Mutating a minibinder against a galectin-8-like protein

The surface covered by this binder was a patch of beta strands on a galectin-8-like protein from Galeoidea, with hydrophobic side chains in the middle and charged residues and loops around the rim. The target sequence may represent a single domain, and the binder was an 89-residue helical miniprotein. All structures here were computed, not measured, so every effect on binding is a prediction.

Target sequence: MMSEMFCLFLQTVPFTKSFPRELREETMLAICGSVPEDAKNFVINFQKGENAESIAFHFAPCFDGGKERVVYSSKKEKNWAPMADKCGALDMRGKSFKLTFFFWKNCYQACLNGKNLLIFDKSEADSEINAVNIYGNVKVDSLKAFDLRCVKTGV

Starting binder: SLSEEQLDLLEEAIQILVRNYGQLPEAARRYLGRQIEAALQADDDEDEDEDENGRNARFIFRTIGRTLFGDVEGEDPEEVRRRIRRRFQ

Backbone model:
Amino acid sequence: MMSEMFCLFLQTVPFTKSFPRELREETMLAICGSVPEDAKNFVINFQKGENAESIAFHFAPCFDGGKERVVYSSKKEKNWAPMADKCGALDMRGKSFKLTFFFWKNCYQACLNGKNLLIFDKSEADSEINAVNIYGNVKVDSLKAFDLRCVKTGV
Amino acid sequence: SLSEEQLDLLEEAIQILVRNYGQLPEAARRYLGRQIEAALQADDDEDEDEDENGRNARFIFRTIGRTLFGDVEGEDPEEVRRRIRRRFQ
């Protein structure tokens, strides 16, 4: 199988971009960017299509309201699943960051600056991701998706 | 084959997974186990079409495997497979 990689550079937020094909399991996706000093929040949606009717993974770092957290959920046919949050300092405002996402068979994993941040178990195994949408108080320098299955390891 | 950038991304992915091993979901651990098993049991000249970056990627997984399991050359491949699968399940 030929190696596959998807790259975007210096994207103006907000944006929606389609992948050439749906993301497969065992894919890594890294986003490098920065968050303004006065940021309230930003959102990354891994979704089906260019509208927000079906979102497999909604990932929303929040900096307002007195404590930092990540709000996350999914959306199916316009209906939100219950929102979850992961409370804790993100230390992102006024700084550059790297977010790394792993798309596993039964869950999504998000890492911030090399440290595990959260694991979101899938409620339905058939959620398709063929687009990414990013909006809010964030700058995106690069987005790269890499199929970890492209590595040939022999017998 | 892998580009230089793809190898860099793979190295980064592996570093993140290894660094956070105690918090990994099962699927991530199984990914590592499959890659290490294949790397430990592969012959160095098994794939003549493999480029330098592909060999480097295999070397990364082999190095991790040797750190965890020692030198497995000459051991029963099925026993090695069972040890790896137990470690990563």
């Amino acid at each position: 199988m030929m190696s596959e990689m998807f790259c975007l550079f210096l994207q103006t937020v907000p944006f929606t971009k389609s992948f050439p094909r749906e993301l497969r399991e065992e894919t890594m996706l890294a986003i490098c960017g920065s968050v303004p000093e006065d940021a309230k929040n930003f959102v990354i949606n891994f979704q089906k299509g260019e509208n927000a009717e079906s979102i497999a993974f909604h990932f929303a770092p929040c900096f307002d309201g007195g404590k930092e957290r990540v709000v996350y959920s999914s959306k199916k046919e316009k209906n939100w699943a219950p929102m979850a949050d992961k409370c804790g300092a993100l230390d992102m405002r006024g700084k550059s960051f790297k977010l790394t996402f792993f798309f596993w068979k039964n869950c999504y994993q998000a890492c911030l600056n090399g440290k595990n941040l959260l694991i979101f178990d899938k409620s339905e195994a058939d959620s398709e991701i063929n687009a990414v949408n990013i909006y809010g108080n964030v700058k995106v320098d690069s987005l790269k998706a890499f199929d970890l299955r492209c590595v040939k390891t022999g017998v | 084959s892998l580009s230089e950038e793809q190898l860099d991304l793979l190295e980064e992915a592996i570093q993140i997974l290894v660094r956070n091993y105690g918090q990994l979901p099962e699927a991530a651990r199984r990914y590592l186990g499959r890659q290490i098993e294949a790397a430990l049991q592969a012959d160095d000249d098994e794939d003549e079409d493999e480029d330098e970056n592909g060999r480097n990627a295999r070397f990364i997984f082999r190095t991790i495997g040797r750190t965890l399991f020692g030198d497995v050359e000459g051991e029963d491949p099925e026993e090695v497979r069972r040890r790896i699968r137990r470690r990563f399940q």

The binder's first helix lay across target residues Met5, Met28, Phe102 and Phe146, while its second helix covered Trp104. Target residues Glu26, Lys98 and Lys144 offered charged partners at the edges. Each mutant was built on the current lead, the best design so far, and compared with it. Mutations always refer to the binder.

1. After p.Gln6Met/p.Glu46Gln/p.Asp47Glu, predicted binding remained comparable. In the first helix, Met6 kept the contact that glutamine had made with target Phe146 and also reached target Met5. In a binder loop, Glu47 lost the aspartate's salt bridge to target Lys152, while position 46 only grazed the target with either side chain. A small gain in packing may have offset the lost charge pair, or neither may have mattered much. The starting design remained the current lead.

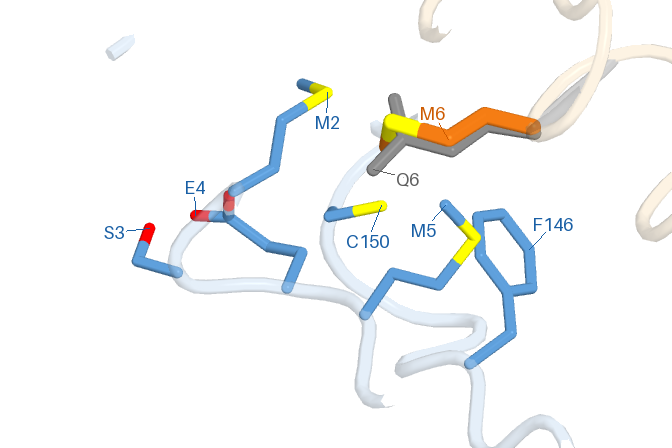
Position 6 in p.Gln6Met near target Met5 and Phe146, with the old side chain in gray, the new one in orange and target residues in blue. Here and below, any dashes link polar atoms that lie close in one sampled model; the text counts only contacts that most of the models share.

2. It seemed that p.Leu9Lys/p.Glu12Asp/p.Leu17Arg, placed in the current lead, was highly unfavorable to predicted binding. No reliable bound arrangement emerged, so only the old contacts offered clues. Leu9 had rested on target Met5, Met28 and Phe146, Glu12 had paired with target Lys98, and Leu17 had lain against target Phe102 and Trp104. The mutant put charges in place of both leucines and shortened the acidic side chain, and any of these could have contributed. It was discarded.

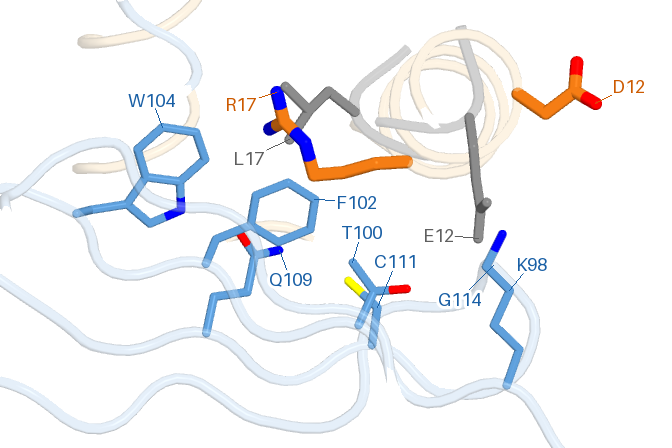
The p.Leu17Arg and p.Glu12Asp sites, with target Lys98, Thr100, Phe102 and Trp104.

3. In the p.Leu17Arg mutant, the modelled interaction with the target was strengthened. Arg17 gave up the leucine's contact with target Phe102 but still lay against Trp104, and it formed a salt bridge with target Glu26. Arginine's long stem and charged tip plausibly suited this spot, where an aromatic ring neighbored an acid. The binder also shifted, bringing its Glu12 against target Met28 and its Asn53 against Lys152, while its Tyr31 left Leu148. This mutant became the current lead, and it pointed to the mutations at positions 9 and 12 as the likelier trouble in mutant 2.

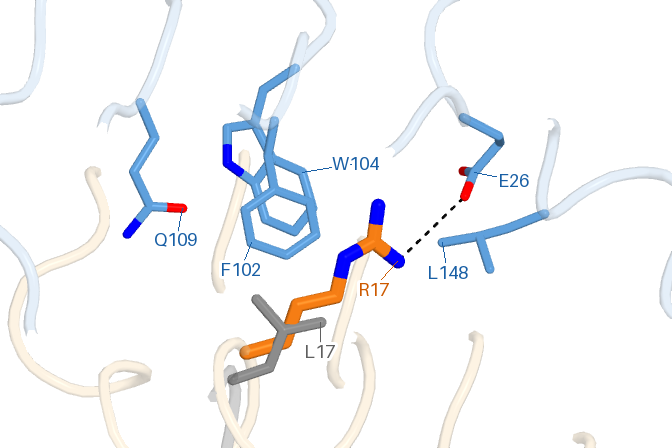
Position 17 in p.Leu17Arg, among target Glu26, Phe102, Trp104 and Gln109.

4. With p.Ile16His/p.Pro25Leu/p.Ala28Tyr, predicted binding deteriorated sharply, and the binder had no dependable placement. Ile16 had nestled among target Thr100, Phe102, Cys111 and Gly114, a site that a more polar ring might fit poorly. Pro25, in the loop between the first two helices, had touched target Cys107 and Ile119, and Ala28 had sat against target Trp104. Larger side chains could have crowded either spot, but the three effects could not be separated. None was kept.

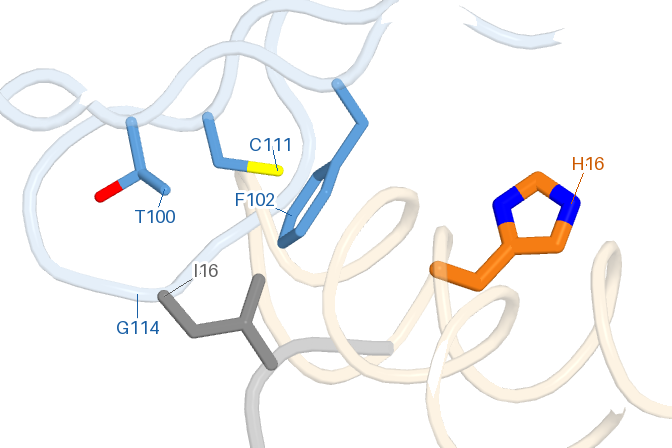
The p.Ile16His mutation laid onto the earlier design's pose, beside target Thr100, Phe102, Cys111 and Gly114.

5. Adding p.Glu12Leu/p.Ala28Glu/p.Glu52Gln appeared inconsequential for predicted binding. Leu12 still lay against target Met28 and Lys98 but could not form the glutamate's salt bridge. Glu28 stayed on target Trp104 and added a contact with Cys107 and hydrogen bonding to Asn106, while Gln52 lost a marginal touch on target Lys152. The Lys98 salt bridge was therefore dispensable in this combination, perhaps because the new contacts compensated. The current lead was unchanged.

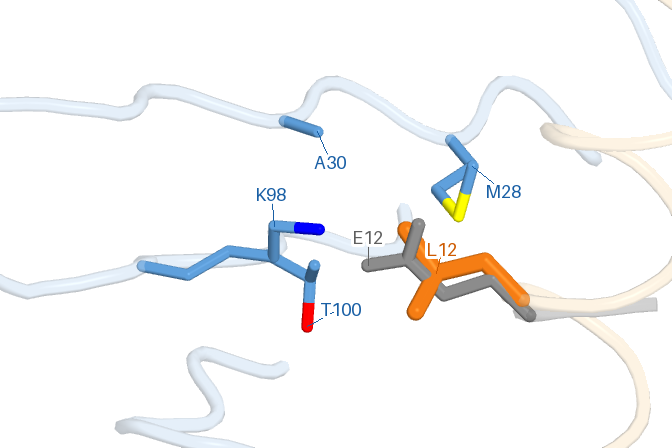
Position 12 in p.Glu12Leu, near target Met28, Ala30, Lys98 and Thr100.

6. In the p.Tyr31Phe mutant, the computed interaction was greatly weakened, leaving no trustworthy model of the complex. Tyr31, in the second helix, had packed against target Glu26 and Trp104, the same residues that binder Arg17 engaged. The mutation removed only a hydroxyl group. That group may have suited the polar surroundings of the salt bridge, but no hydrogen bond from it to the target was evident, and the contacts did not explain so large a drop. Tyrosine stayed in the current lead.

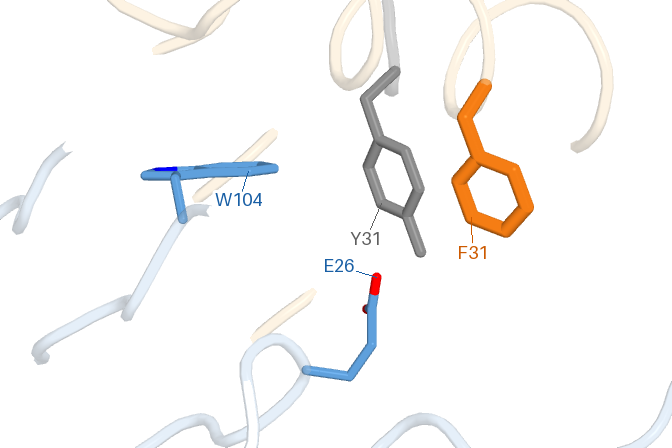
The p.Tyr31Phe mutation laid onto the earlier design's pose, next to target Glu26 and Trp104.

7. Following p.Arg17Met, predicted binding deteriorated. Methionine preserved the packing against target Trp104 but lost the salt bridge to Glu26, and binder Asn53 came away from target Lys152 and Thr153. Both leucine and methionine had now fared worse than arginine, suggesting that this position benefited from a polar partner on the target as opposed to hydrophobic contact alone. Arg17 was retained.

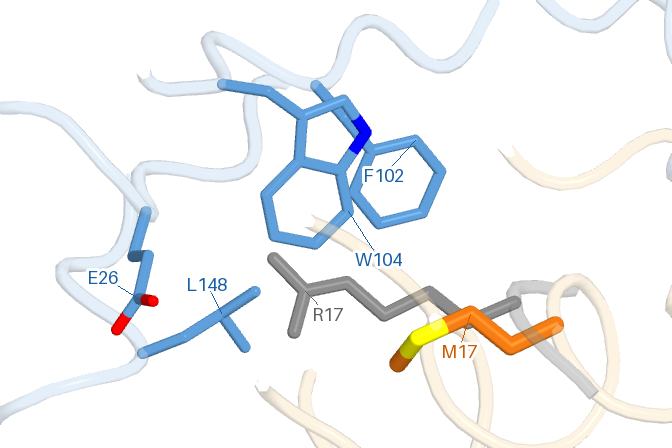
Position 17 in p.Arg17Met, with target Glu26, Phe102, Trp104 and Leu148.

8. The p.Gln6Trp mutation looked strongly unfavorable to predicted binding. Gln6 had packed against target Met5 and Phe146. Tryptophan kept Phe146 but exchanged Met5 for Met2, and the binder shifted. Its Leu9 lost target Met5, and its Leu2 and Leu10 lost Val151, although some new contacts formed elsewhere. Since flexible methionine had been tolerated here in mutant 1, the bulky, rigid ring probably displaced this end of the helix. The mutation was dropped.

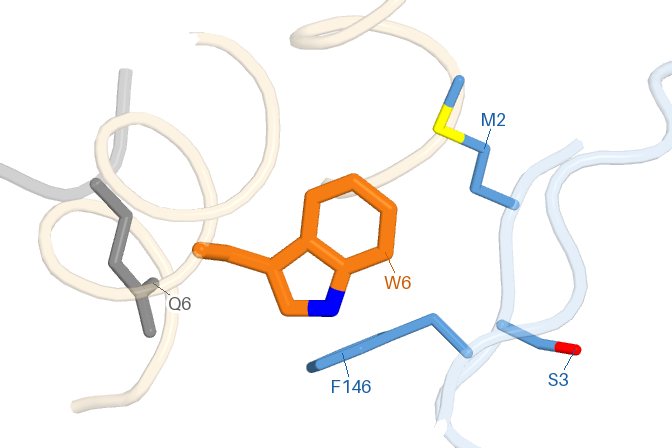
The p.Gln6Trp site with the old binder laid onto the new pose, near target Met2, Ser3 and Phe146.

9. In the p.Leu32Gln/p.Ala42Tyr/p.Asn53Phe mutant, the modelled interaction was weakened. Phe53, in the third helix, kept the asparagine's contacts with target Lys152 and Thr153 and added Gly154, while binder Glu12 lost target Met28. Positions 32 and 42 had no steady contact with the target before or after. The contacts gave no clear explanation, though an effect on the binder's own fold was possible. The current lead stood.

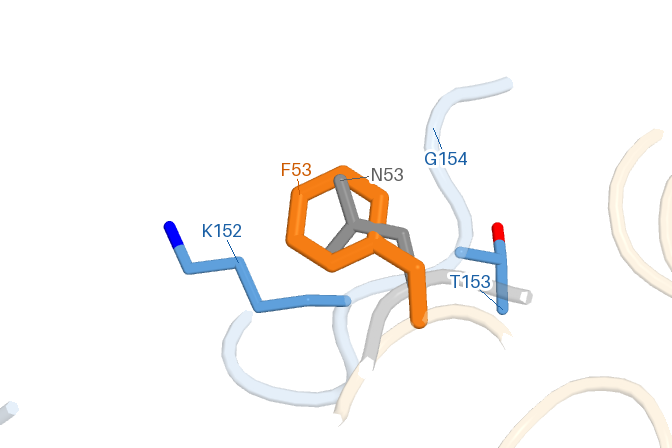
Position 53 in p.Asn53Phe, alongside target Lys152, Thr153 and Gly154.

10. After p.Ala13Met, predicted binding deteriorated severely, and no convincing complex formed. Ala13 had pointed from the first helix into target Met28, Phe102 and Leu148. Methionine matched that hydrophobic chemistry, so size was the likelier problem: the alanine's methyl group probably filled the available room, and a longer side chain would have held the helix off the strands. Alanine was kept.

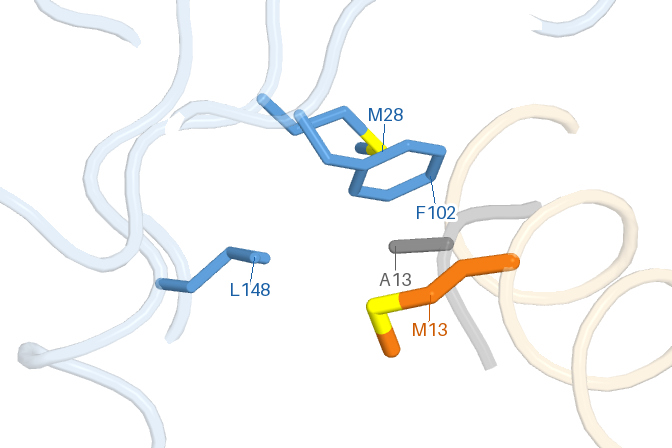
Position 13 in p.Ala13Met, facing target Met28, Phe102 and Leu148.

11. Placed in the current lead, p.Leu9Arg/p.Leu10His/p.Arg17Tyr seemed very unfavorable to predicted binding. Arg9 kept target Phe146 but lost Met5 and brought a positive charge close to target Lys98 and Lys144. His10 retained target Val151 and added Phe146. Tyr17 traded the Glu26 salt bridge for packing on target Phe102 and hydrogen bonds to Trp104 and Gln109, while binder Ile16 lost Cys111 and Gly114. Repulsion at position 9 was a plausible cause, consistent with mutant 2, though it was never isolated. All three mutations were left behind.

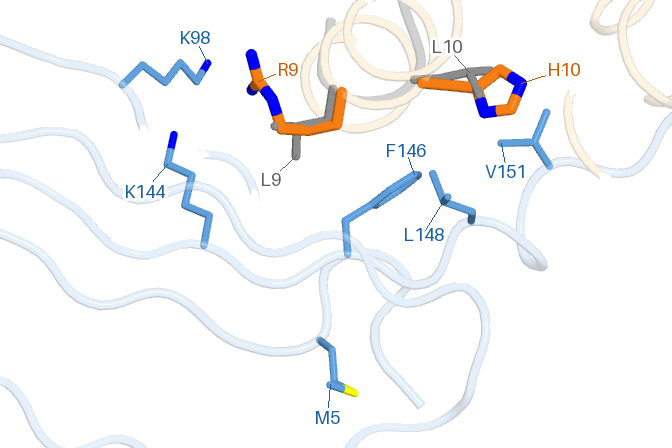
The p.Leu9Arg and p.Leu10His sites, with target Met5, Lys98, Lys144, Phe146 and Val151.

12. In the p.Arg17Gln/p.Tyr31Phe/p.Arg81Lys mutant, the predicted interaction was strengthened. Gln17 left target Glu26 and Trp104 and instead hydrogen-bonded to Gln109. Phe31 kept the tyrosine's contacts with target Glu26 and Trp104 and added Leu148, and binder Leu9 reached target Lys144. Position 81, in the fourth helix, made no steady target contact either way. The same phenylalanine had fared very badly in mutant 6, so its effect depended on context, perhaps on whether a charged Arg17 sat nearby. No single mutation could take the credit, and all three entered the new current lead.

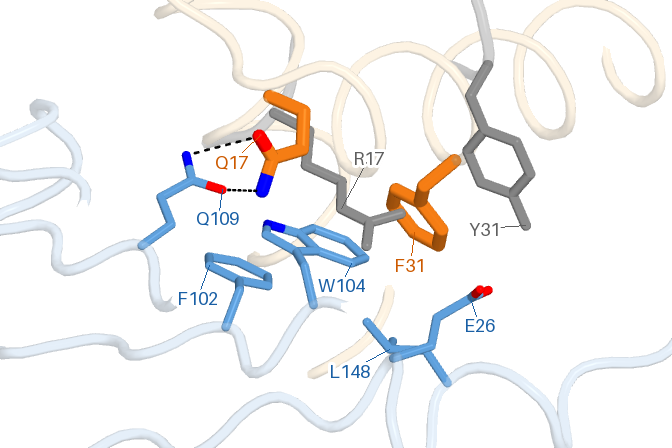
The p.Tyr31Phe and p.Arg17Gln sites with the old binder laid onto the new pose, near target Glu26, Trp104, Gln109 and Leu148.

13. With p.Leu2Lys/p.Leu24Met/p.Phe31Lys, computed binding deteriorated markedly. Lys31 abandoned the ring's packing on target Glu26, Trp104 and Leu148 for a salt bridge with Asp121. Lys2 lost the leucine's contact with target Val151, while position 24 remained at the fringe of the interface. The binder shifted, and its Glu12 lost packing on target Lys98 and a hydrogen bond to Thr100. The new charge pair apparently could not make up for these losses, and the mutant was set aside.

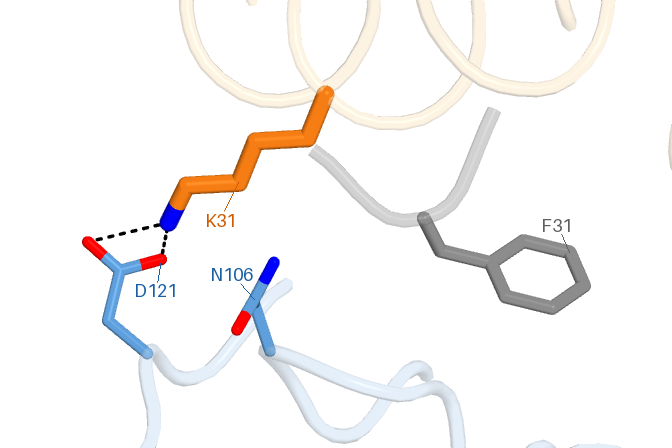
The p.Phe31Lys site with the old binder laid onto the new pose, showing target Asn106 and Asp121.

14. The p.Pro25Ala mutation seemed to make little difference to predicted binding. Alanine kept the proline's contact with target Ile119 and lost the one with Cys107. Neither that contact nor the rigidity of proline appeared essential in this loop. With no clear gain, the current lead kept Pro25.

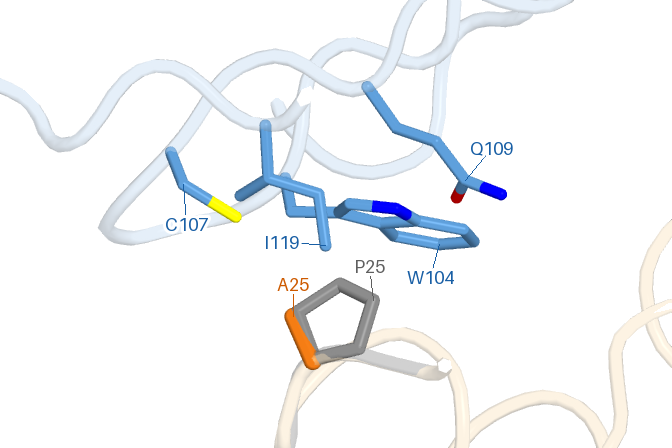
Position 25 in p.Pro25Ala, near target Trp104, Cys107 and Ile119.

15. In the p.Leu10Lys/p.Glu12Asp/p.Asn20Asp mutant, the modelled interaction was weakened. Lys10 lost target Val151 and only brushed Phe146. Asp12 retained the salt bridge to target Lys98, but the shorter side chain lost packing on Met28 and the hydrogen bond to Thr100. Asp20 still bonded to the backbone of target Asn116 but no longer to Gly114, possibly because aspartate lacks asparagine's hydrogen-bond donor. Losses were spread along the first helix, so no one mutation could be blamed, and none was adopted.

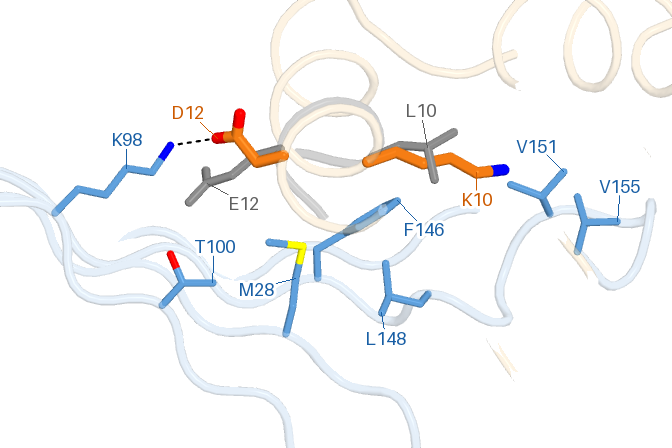
The p.Glu12Asp and p.Leu10Lys sites, with target Met28, Lys98, Thr100, Phe146 and Val151.

16. Introducing p.Ile16Phe/p.Asn20Met/p.Ala28Gln appeared deeply unfavorable to predicted binding, and the binder's position became uncertain. Phenylalanine may have overfilled the site that Ile16 occupied against target Phe102 and Cys111. Methionine could not reproduce Asn20's side-chain hydrogen bonding to the backbone of target Gly114 and Asn116. Gln28, replacing an alanine on target Trp104, was a weaker suspect because the similarly sized glutamate had been tolerated in mutant 5. The current lead was retained.

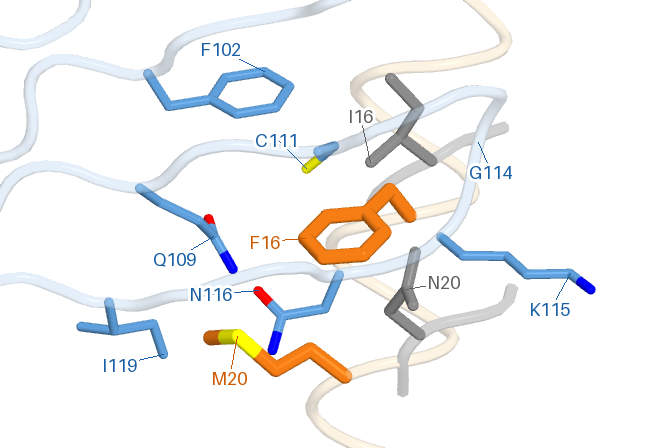
The p.Ile16Phe and p.Asn20Met sites, beside target Phe102, Cys111, Gly114, Lys115 and Asn116.

17. In the p.Glu5Lys mutant, the predicted interaction was preserved. Both side chains packed against target Met5 near the start of the binder's first helix. Glu5 had paired with target Lys144 in the starting design, but that salt bridge was already absent from the current lead, which may explain why reversing the charge mattered so little. The mutation was not carried forward.

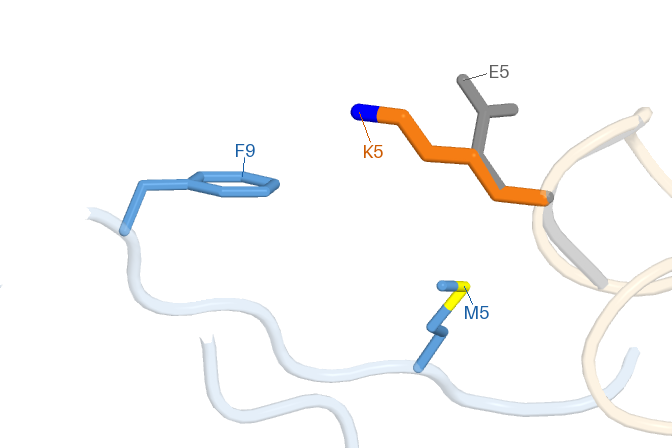
Position 5 in p.Glu5Lys, near target Met5 and Phe9.

The best design overall was mutant 12, which differed from the start by p.Leu17Gln/p.Tyr31Phe/p.Arg81Lys. Its predicted binding was far better than the starting design's, and its interface was modelled with confidence.

Final binder: SLSEEQLDLLEEAIQIQVRNYGQLPEAARRFLGRQIEAALQADDDEDEDEDENGRNARFIFRTIGRTLFGDVEGEDPEEVKRRIRRRFQ

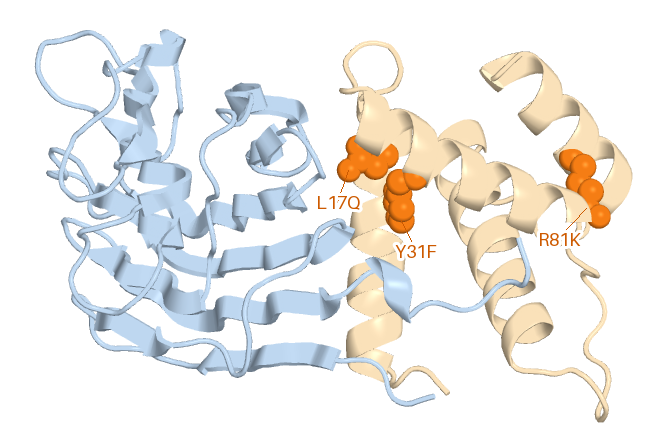
The final complex, with the target in pale blue, the binder in pale orange and side chains that differ from the start as orange spheres.

Against this target, the predictions favored a closely fitting hydrophobic face on the binder's first helix: Leu9 on target Met5, Met28 and Phe146, a small Ala13 against Phe102 and Leu148, and Ile16 beside Cys111. On the second helix, they favored an aromatic residue at position 31 against target Trp104, with tyrosine accompanying Arg17 and phenylalanine accompanying Gln17.

Around that core, the models preferred polar side chains able to reach a partner. Binder position 17 did best with arginine pairing with target Glu26 or, in the final combination, glutamine bonding to Gln109. Asn20 held the target backbone at Gly114 and Asn116. At position 12, glutamate and leucine both reached target Met28, whereas aspartate appeared only in poorer mutants. Binder positions 5 and 25 tolerated the changes tried.

The clearest things to avoid were added bulk at binder position 13, tryptophan at position 6, and phenylalanine at 31 while Arg17 remained. Less directly, since these came only in combinations, the predictions also argued against rings at position 16, loss of the amide at 20, and positive charge at 9, 10 or 31.